# Recognizing the sheet and helix of a YwqK family antitoxin

The site on this Helicobacter protein, a YwqK family antitoxin, poses a problem of mixed chemistry. Nonpolar side chains from a sheet and a helix lie beside tyrosines and charged groups, so a binder must cover a greasy surface while compensating any polar groups it takes from water. Here a 65-residue minibinder is changed trial by trial, each variant being compared with the parent, the best design so far. The structures and binding effects, however plausible, are computed predictions and not measurements.

Target sequence: MKKILLYAVGCVALCACIQAQTLQECKSERDKISGCVEKGYYENGNVSYEAPYENGKQHGVAKEYYENGKLASEIPYENGKLHGVVKQYYENGSLQAQVTYENGNIVSGVCGDGKEIPNIHGLEEQKDIIHKIFESCRE

Starting binder sequence: MEEAKKFLKKADTAEEVMILFAYYEFEYAVKKLQEDPGSKKLQKELEKAEKFFRRLYERYEKRNQ

Predicted starting complex, target first:
């Protein structure tokens, strides 16, 4: 809905006049201090990722996309650190896993079907926690 | 993929976590194709998984040089 509304507003605006309805794309490291979104693109023109910055650090929800345009990941940052729920998706759009972070550390994992992953706090390294979540949730 | 395995030891950032999910998806695709080597569908899935992982990993490497 909101994306369609933004396109509609853009269509009525003059071509030489850019309407700043969202953060502008980053053009320099200086822009990351005042606020901007870093974007990458696939060769087909689809967005591959969006990474919002503020005060020189990632802040807000970063997004990764598959080449077909579907959302692959939502990654919440606060002041350069993971804080909140990271969501991972399959290419068909279904939810694979949700990983909850506090101040850069994994505190819980839940599969797309709602299954909670037990005993993640017994694992020493976050890579092993991610591996366990993947294996437990892979359909 | 040898460099990516060294990366797997830490996974301290969201970008690294996302890369790990992509890596395990690639390994899963390899395993599935090994179980059914003649499958064109699984071969395509492996190619997509490898491409997606390499894109994430190469972007990460460039940023950290």
């Amino acid at each position: 809905m909101k994306k369609i509304l933004l396109y509609a507003v853009g269509c009525v605006a003059l071509c030489a006049c850019i309407q700043a309805q969202t953060l502008q794309e980053c053009k320099s490291e200086r822009d990351k201090i005042s606020g901007c979104v870093e974007k990458g693109y696939y060769e087909n023109g689809n967005v591959s990722y969006e990474a919002p910055y503020e005060n020189g650090k990632q802040h807000g929800v970063a997004k990764e996309y598959y080449e077909n345009g579907k959302l692959a990941s939502e990654i919440p940052y606060e002041n350069g650190k993971l804080h909140g729920v990271v969501k991972q998706y399959y290419e068909n759009g279904s939810l694979q896993a949700q990983v909850t972070y506090e101040n850069g550390n994994i505190v819980s994992g839940v599969c797309g079907d709602g299954k909670e992953i037990p005993n993640i706090h017994g694992l020493e390294e976050q890579k092993d926690i991610i591996h366990k979540i993947f294996e437990s949730c892979r359909e | 993929m040898e460099e990516a395995k060294k990366f797997l030891k830490k996974a301290d950032t969201a970008e690294e976590v996302m890369i790990l999910f992509a890596y395990y998806e690639f390994e899963y695709a390899v395993k599935k194709l090994q179980e059914d080597p003649g499958s064109k569908k699984l071969q395509k899935e492996l190619e997509k998984a490898e491409k997606f992982f390499r894109r994430l990993y190469e972007r990460y490497e460039k940023r950290n040089q």

At the start, the binder's second helix lays M18 on the target's sheet, L20 and Y24 on its helix, and F21 against both. The binder's third helix carries F52 and a run of lysines and arginines toward the target's tyrosines and glutamates.

## The end of the first helix

In trial 1, T13S is predicted to be beneficial for binding, and the variant becomes the parent. Binder T13 only grazes target L82, and serine, a methyl group smaller, has no stable partner. Elsewhere, binder V17 gains contact with target V86, and binder Y24 meets target I130 and hydrogen-bonds to the K127 backbone, while binder A11 and A14 lose contacts. The benefit may therefore be indirect.

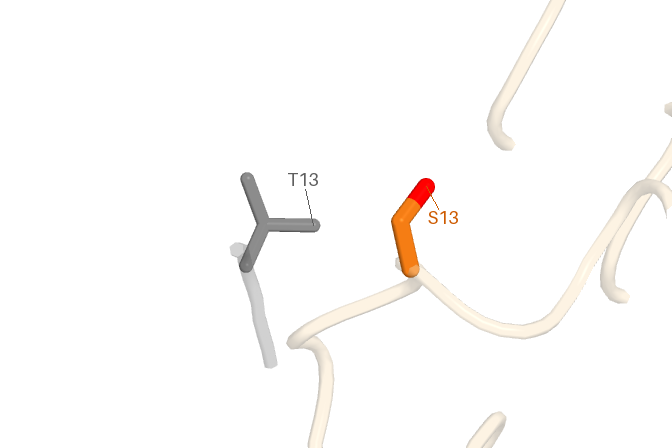
T13S, with the old binder laid onto the new pose, the old side chain gray and the new one orange; target residues, blue in other close-ups, are too distant to be drawn. Each close-up shows one of several predicted models, with close polar atoms joined by dashes; the text goes by what most predictions agree on, which may be fewer bonds.

## The basic face of the third helix

Trial 2 makes R55K, and the variant is predicted to associate far less readily than the parent. Binder R55 rests on target Y42 and hydrogen-bonds to the Y41 backbone. Lysine keeps the charge and the ring contact but loses that bond, suggesting that the reach and geometry of arginine's guanidinium group matter in this parent.

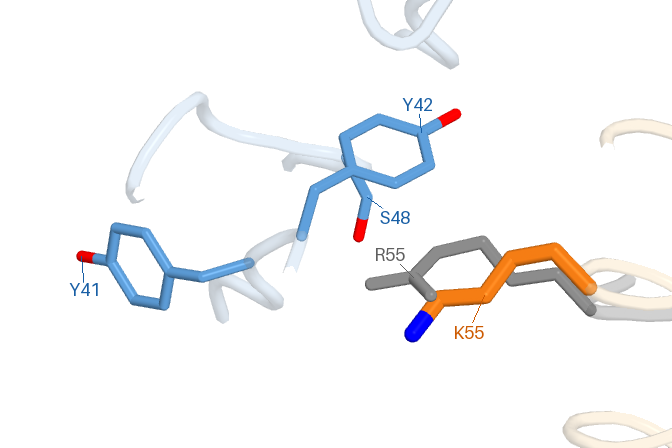
R55K beside target Y41, Y42 and S48.

With R55H, in trial 3, predicted affinity sinks below the parent's. Histidine also touches target Y42 without bonding to the Y41 backbone. The penalty is smaller than lysine's, perhaps because a flat ring better imitates guanidinium against a tyrosine.

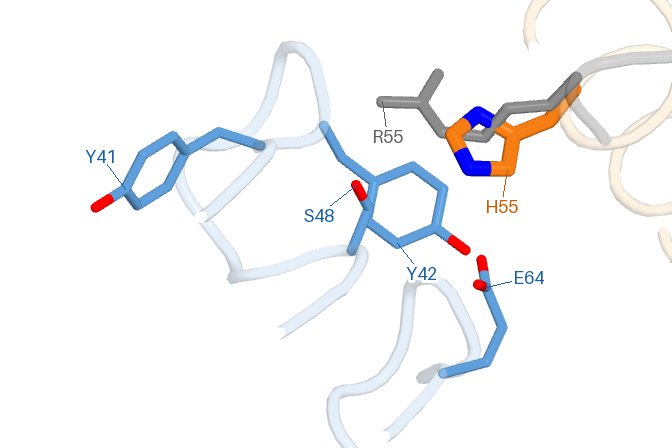
R55H with target Y41, Y42, S48 and E64.

For M18D+Y28K+R55K, trial 4, the computed binding outlook is strongly negative. No reliable bound arrangement emerges. In the parent, binder M18 lies against target E64 and S73, and binder Y28 against target F134 and R138. Aspartate and lysine there would each face a like charge, but R55K is already costly alone, so their shares are unknown.

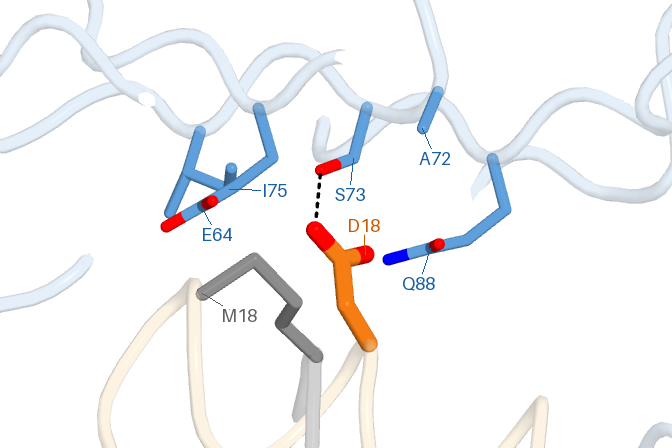
M18D near target E64, S73 and I75.

In trial 5, the R63K variant shows reduced binding in the prediction. Binder R63 forms a salt bridge with target E38, whereas the shorter lysine scarcely reaches it. Positive charge apparently helps most when delivered close to the carboxylate.

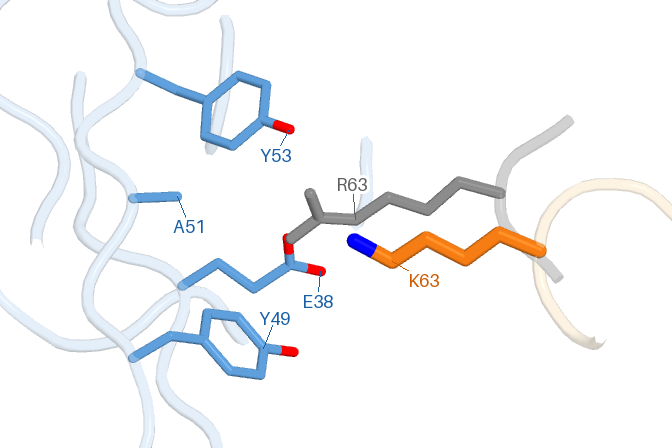
R63K near target E38, Y49, A51 and Y53.

Applied in trial 6, R59L is predicted to be severely detrimental to binding. Binder R59 lies along target Y49 and forms a salt bridge with E64. Leucine cannot pair with that acid, which may be why the variant cannot be placed on the target with confidence.

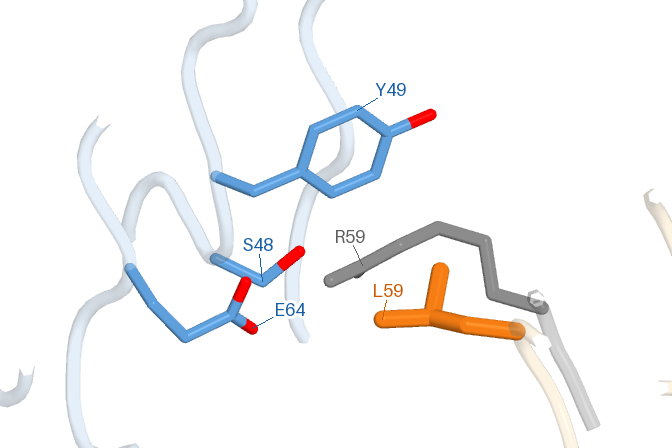
R59L laid onto the earlier design's pose, with target S48, Y49 and E64.

The R59Q variant of trial 7 is expected to associate far less readily than the parent. Glutamine trades the contacts with target Y49 and E64 for a hydrogen bond to the Y41 backbone. The binder shifts, and its F21 leaves target A97 and V99. Polarity alone seems no substitute for a long, charged side chain.

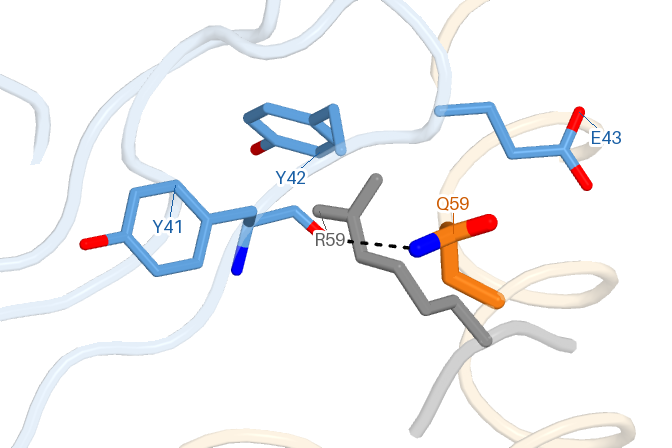
R59Q with target Y41, Y42 and E43, the old binder laid onto the new pose.

Trial 8 combines L20A+R55K+L56T, and modelled affinity falls far below the parent's. Binder position 20 exchanges target K127 and I130 for Q126, while positions 55 and 56 let go of target Y42 and E64. The binder moves, and its L8 forms backbone hydrogen bonds with target Q126 and K127. These evidently do not repay the losses, for which no single change can be blamed.

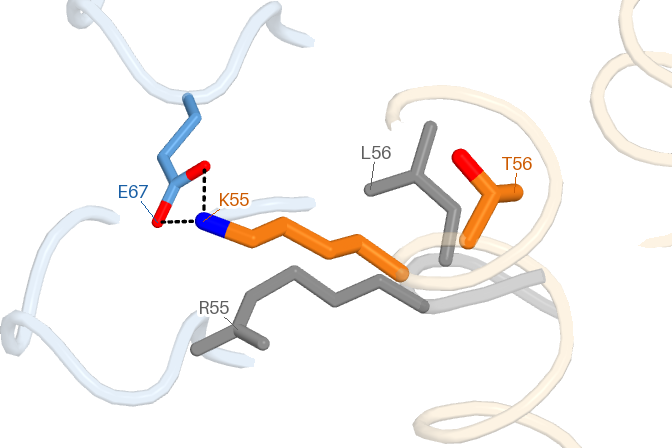
R55K+L56T with target E67, the old binder laid onto the new pose.

## The packing surfaces and the adjoining loop

For F52W, in trial 9, the predicted binding outlook is strongly negative. Binder F52 sits against target E64 and Y66, and with tryptophan the complex has no dependable geometry. The larger indole ring probably exceeds the room available.

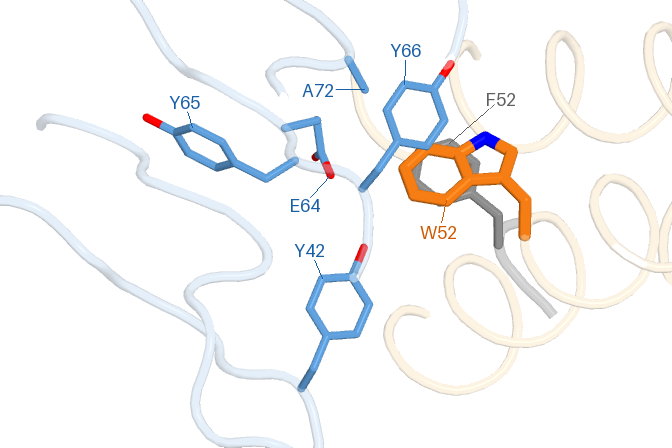
F52W among target Y42, E64, Y65 and Y66.

In trial 10, the E15Y variant shows essentially unchanged binding in the model, and the parent stays. In the binder's loop, E15 makes a backbone hydrogen bond to target Q126; tyrosine instead leans on target K127. Binder V17 gains contact with target I130, and binder E25 hydrogen-bonds to target Q96. The exchanges appear to cancel.

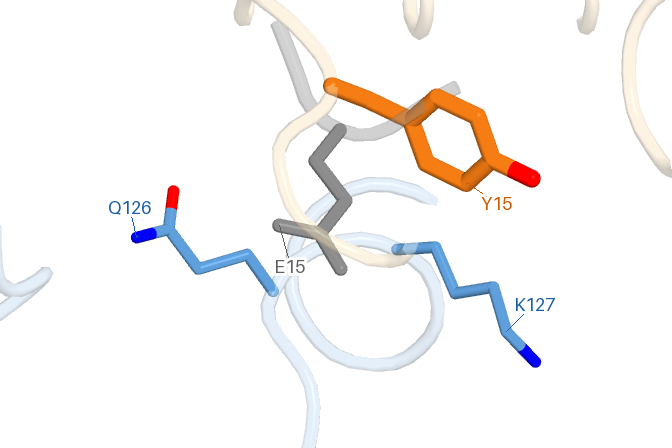
E15Y beside target Q126 and K127.

In trial 11, L20V is predicted to be highly detrimental to binding. Binder L20 covers target K127 and I130, but the valine variant finds no convincing placement. Although still nonpolar, valine is shorter and branches next to the backbone, so it may both miss the target and weaken its own helix.

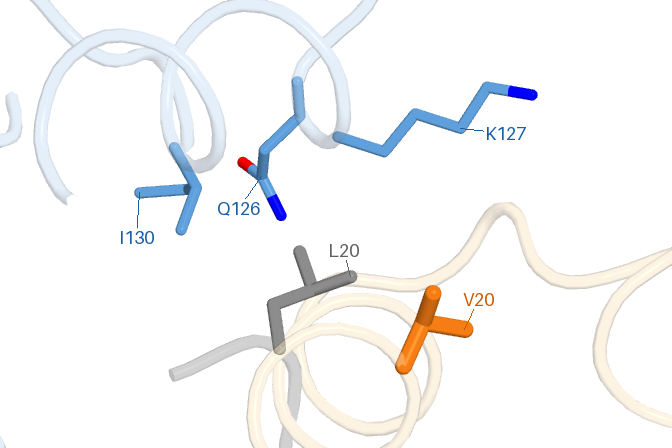
L20V laid onto the earlier design's pose, with target Q126, K127 and I130.

Trial 12 makes V17M, giving a variant computed to associate far less readily than the parent. Binder V17 fits against target V86 and Y101 on the sheet, whereas methionine lies against target Q126. Binder F21 also loses target A97 and V99, as though the longer chain cannot fit valine's place and disturbs the nearby packing.

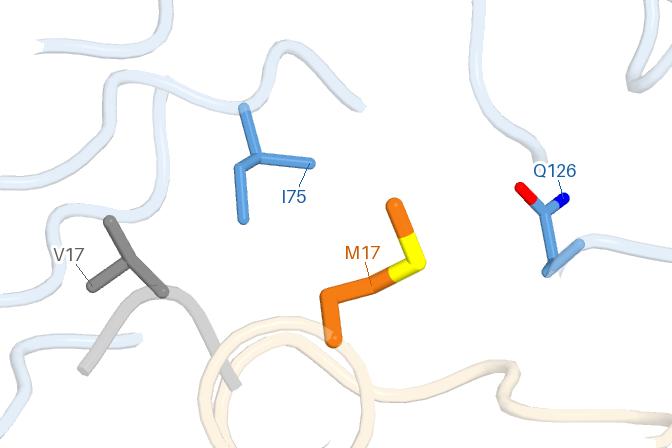
V17M with target I75 and Q126, the old binder laid onto the new pose.

With D12E+E15N+Y24F, in trial 13, predicted affinity rises above the parent's, and all three changes are carried forward. Binder D12 only brushes target K127, while E12 makes a backbone hydrogen bond to it. Binder N15 keeps the backbone bond to target Q126 and adds a further hydrogen bond to that residue. Binder F24, lacking the hydroxyl, gives up tyrosine's bond to the target K127 backbone but lies against K127, I130, H131 and F134. Any of these changes could contribute, and none is tested alone.

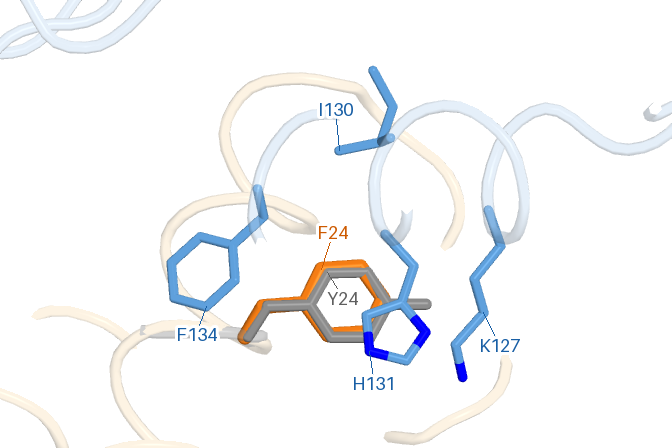
Y24F against target K127, I130, H131 and F134.

For V17I+E25R+R59W, trial 14, the modelled binding outlook is strongly negative. Binder position 17 leaves target V86, Y101 and I130 for I75 and Q126. The charge reversal at binder position 25 replaces a salt bridge to target R138 with one to E64, the acid that binder W59 no longer engages, although it still touches target Y49. The binder shifts and its N15 loses its bonds to target Q126, possibly because the rearranged charges pull it out of register.

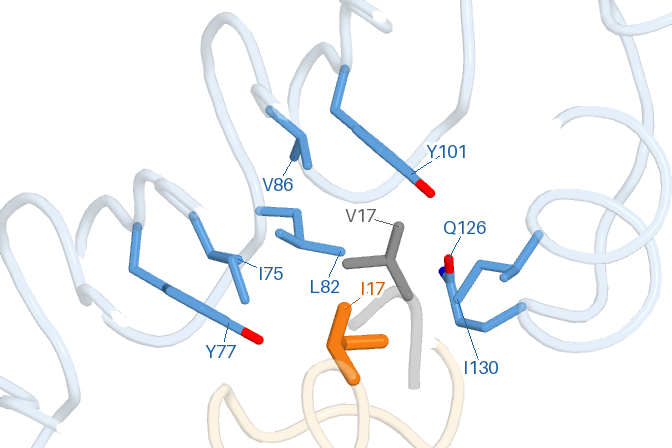
V17I among target I75, V86, Y101, Q126 and I130.

## The contact faces of the second and third helices

Trial 15 applies R55H to the current parent, and predicted binding is about unchanged, so arginine stays. Both side chains rest on target Y42. Unlike in trial 3, binder R55 here has no hydrogen bond to the target Y41 backbone to lose, which may explain the difference. The cost of a change can depend on the rest of the binder.

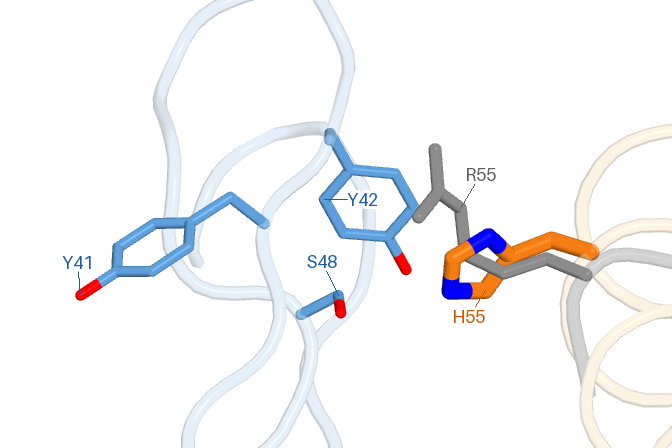
R55H beside target Y41, Y42 and S48.

In trial 16, K51S is predicted to be neutral for binding and is not kept. Binder K51 forms a salt bridge with target E67, and serine has no lasting contact. That ion pair seems to add little, as is common when water competes for both charges.

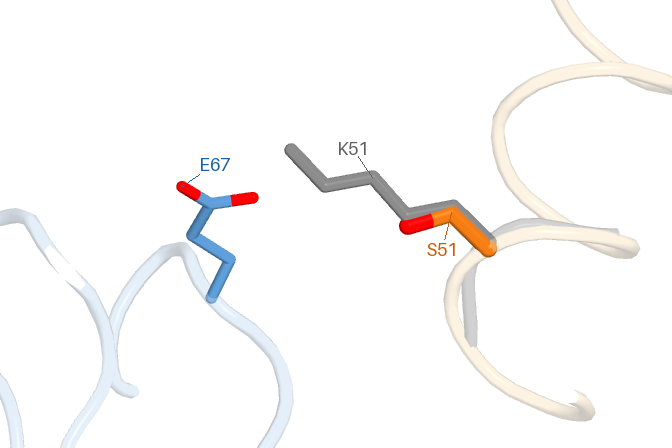
K51S near target E67.

The L20P variant of trial 17 is expected to associate far less readily than the parent. Binder L20 spans target Q126, K127 and I130, of which proline retains only I130. The backbone bonds from binder E12 and N15 to the target also disappear. Proline has little reach and no amide hydrogen, so it may both thin the packing and distort the nearby backbone.

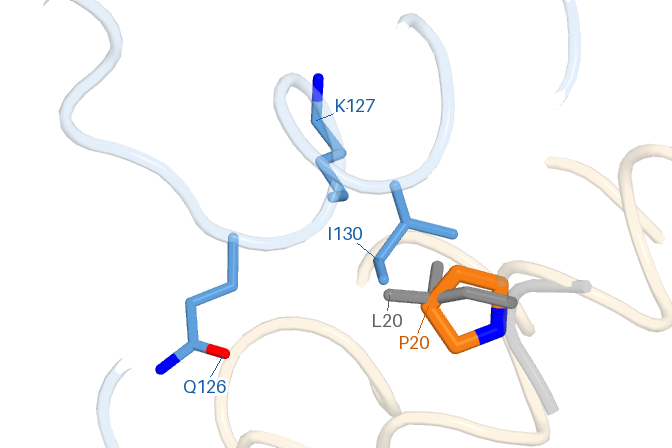
L20P with target Q126, K127 and I130.

Trial 18 combines F21L+F52I+R55M, and computed affinity sinks far below the parent's. No trustworthy complex results. In the parent, binder F21 nestles between the target's sheet, at Q88, Q96, A97 and V99, and its helix, at I130, I133 and F134. Leucine might underfill that space, but the binder's partners for target E64, Y66 and Y42 change too, so the cause is unresolved.

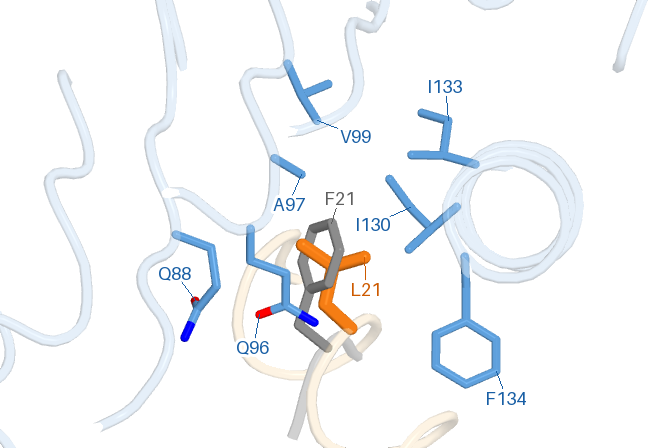
F21L among target Q88, A97, V99, I130 and F134.

For F52L, in trial 19, the predicted binding outlook is positive, and the variant becomes the parent. Binder F52 touches target E64 and Y66, whereas leucine makes no persistent contact. Elsewhere, binder V17 trades target V86 and I130 for L82, and binder E12 rests against target K127 without its hydrogen bond. These contacts do not explain the gain, though relief of crowding would also fit the result with tryptophan.

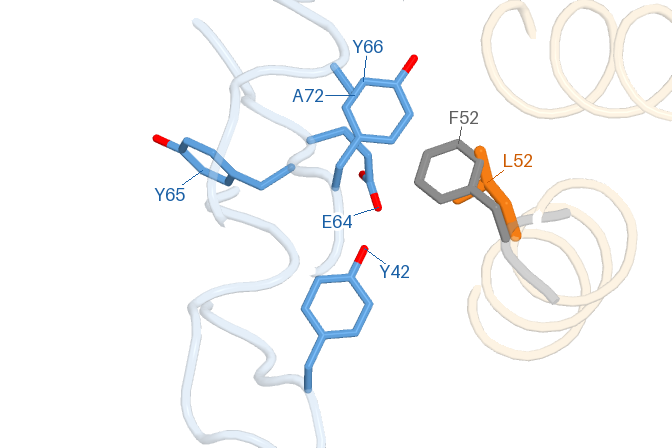
F52L among target Y42, E64, Y65 and Y66.

## The whole interface

The best design carries D12E+T13S+E15N+Y24F+F52L. Its interface is modelled with confidence, and it is predicted to bind far better than the starting binder.

Final binder sequence: MEEAKKFLKKAESANEVMILFAYFEFEYAVKKLQEDPGSKKLQKELEKAEKLFRRLYERYEKRNQ

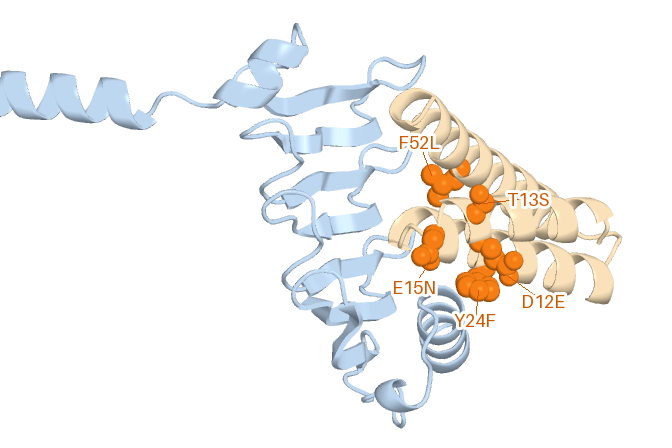
The final complex, with the target pale blue, the binder pale orange and the side chains that differ from the start as orange spheres.

The predictions favor a nonpolar center on the binder's second helix. Compact V17 meets target L82 and Y101, L20 reaches the target's helix, and F21 spans helix and sheet. Methionine at binder position 17 and valine or proline at 20 are best avoided. Binder M18, F24 and Y28 extend this surface, flanked by N15 bonding to target Q126 and E25 pairing with target R138. Support for these residues, as for F21, comes only from contacts and combined changes.

On the third helix, the predictions favor arginine at binder positions 59 and 63, paired with target E64 and E38. Uncharged replacements at 59 and lysine at 63 fare poorly. Against target Y42, binder position 55 does well with arginine, accepts histidine in one background and suffers with lysine. Binder position 52 prefers leucine to the aromatic rings tried, especially tryptophan, and the salt bridge from binder K51 appears dispensable. Positive charge seems to serve this target where its shape and reach match a particular partner.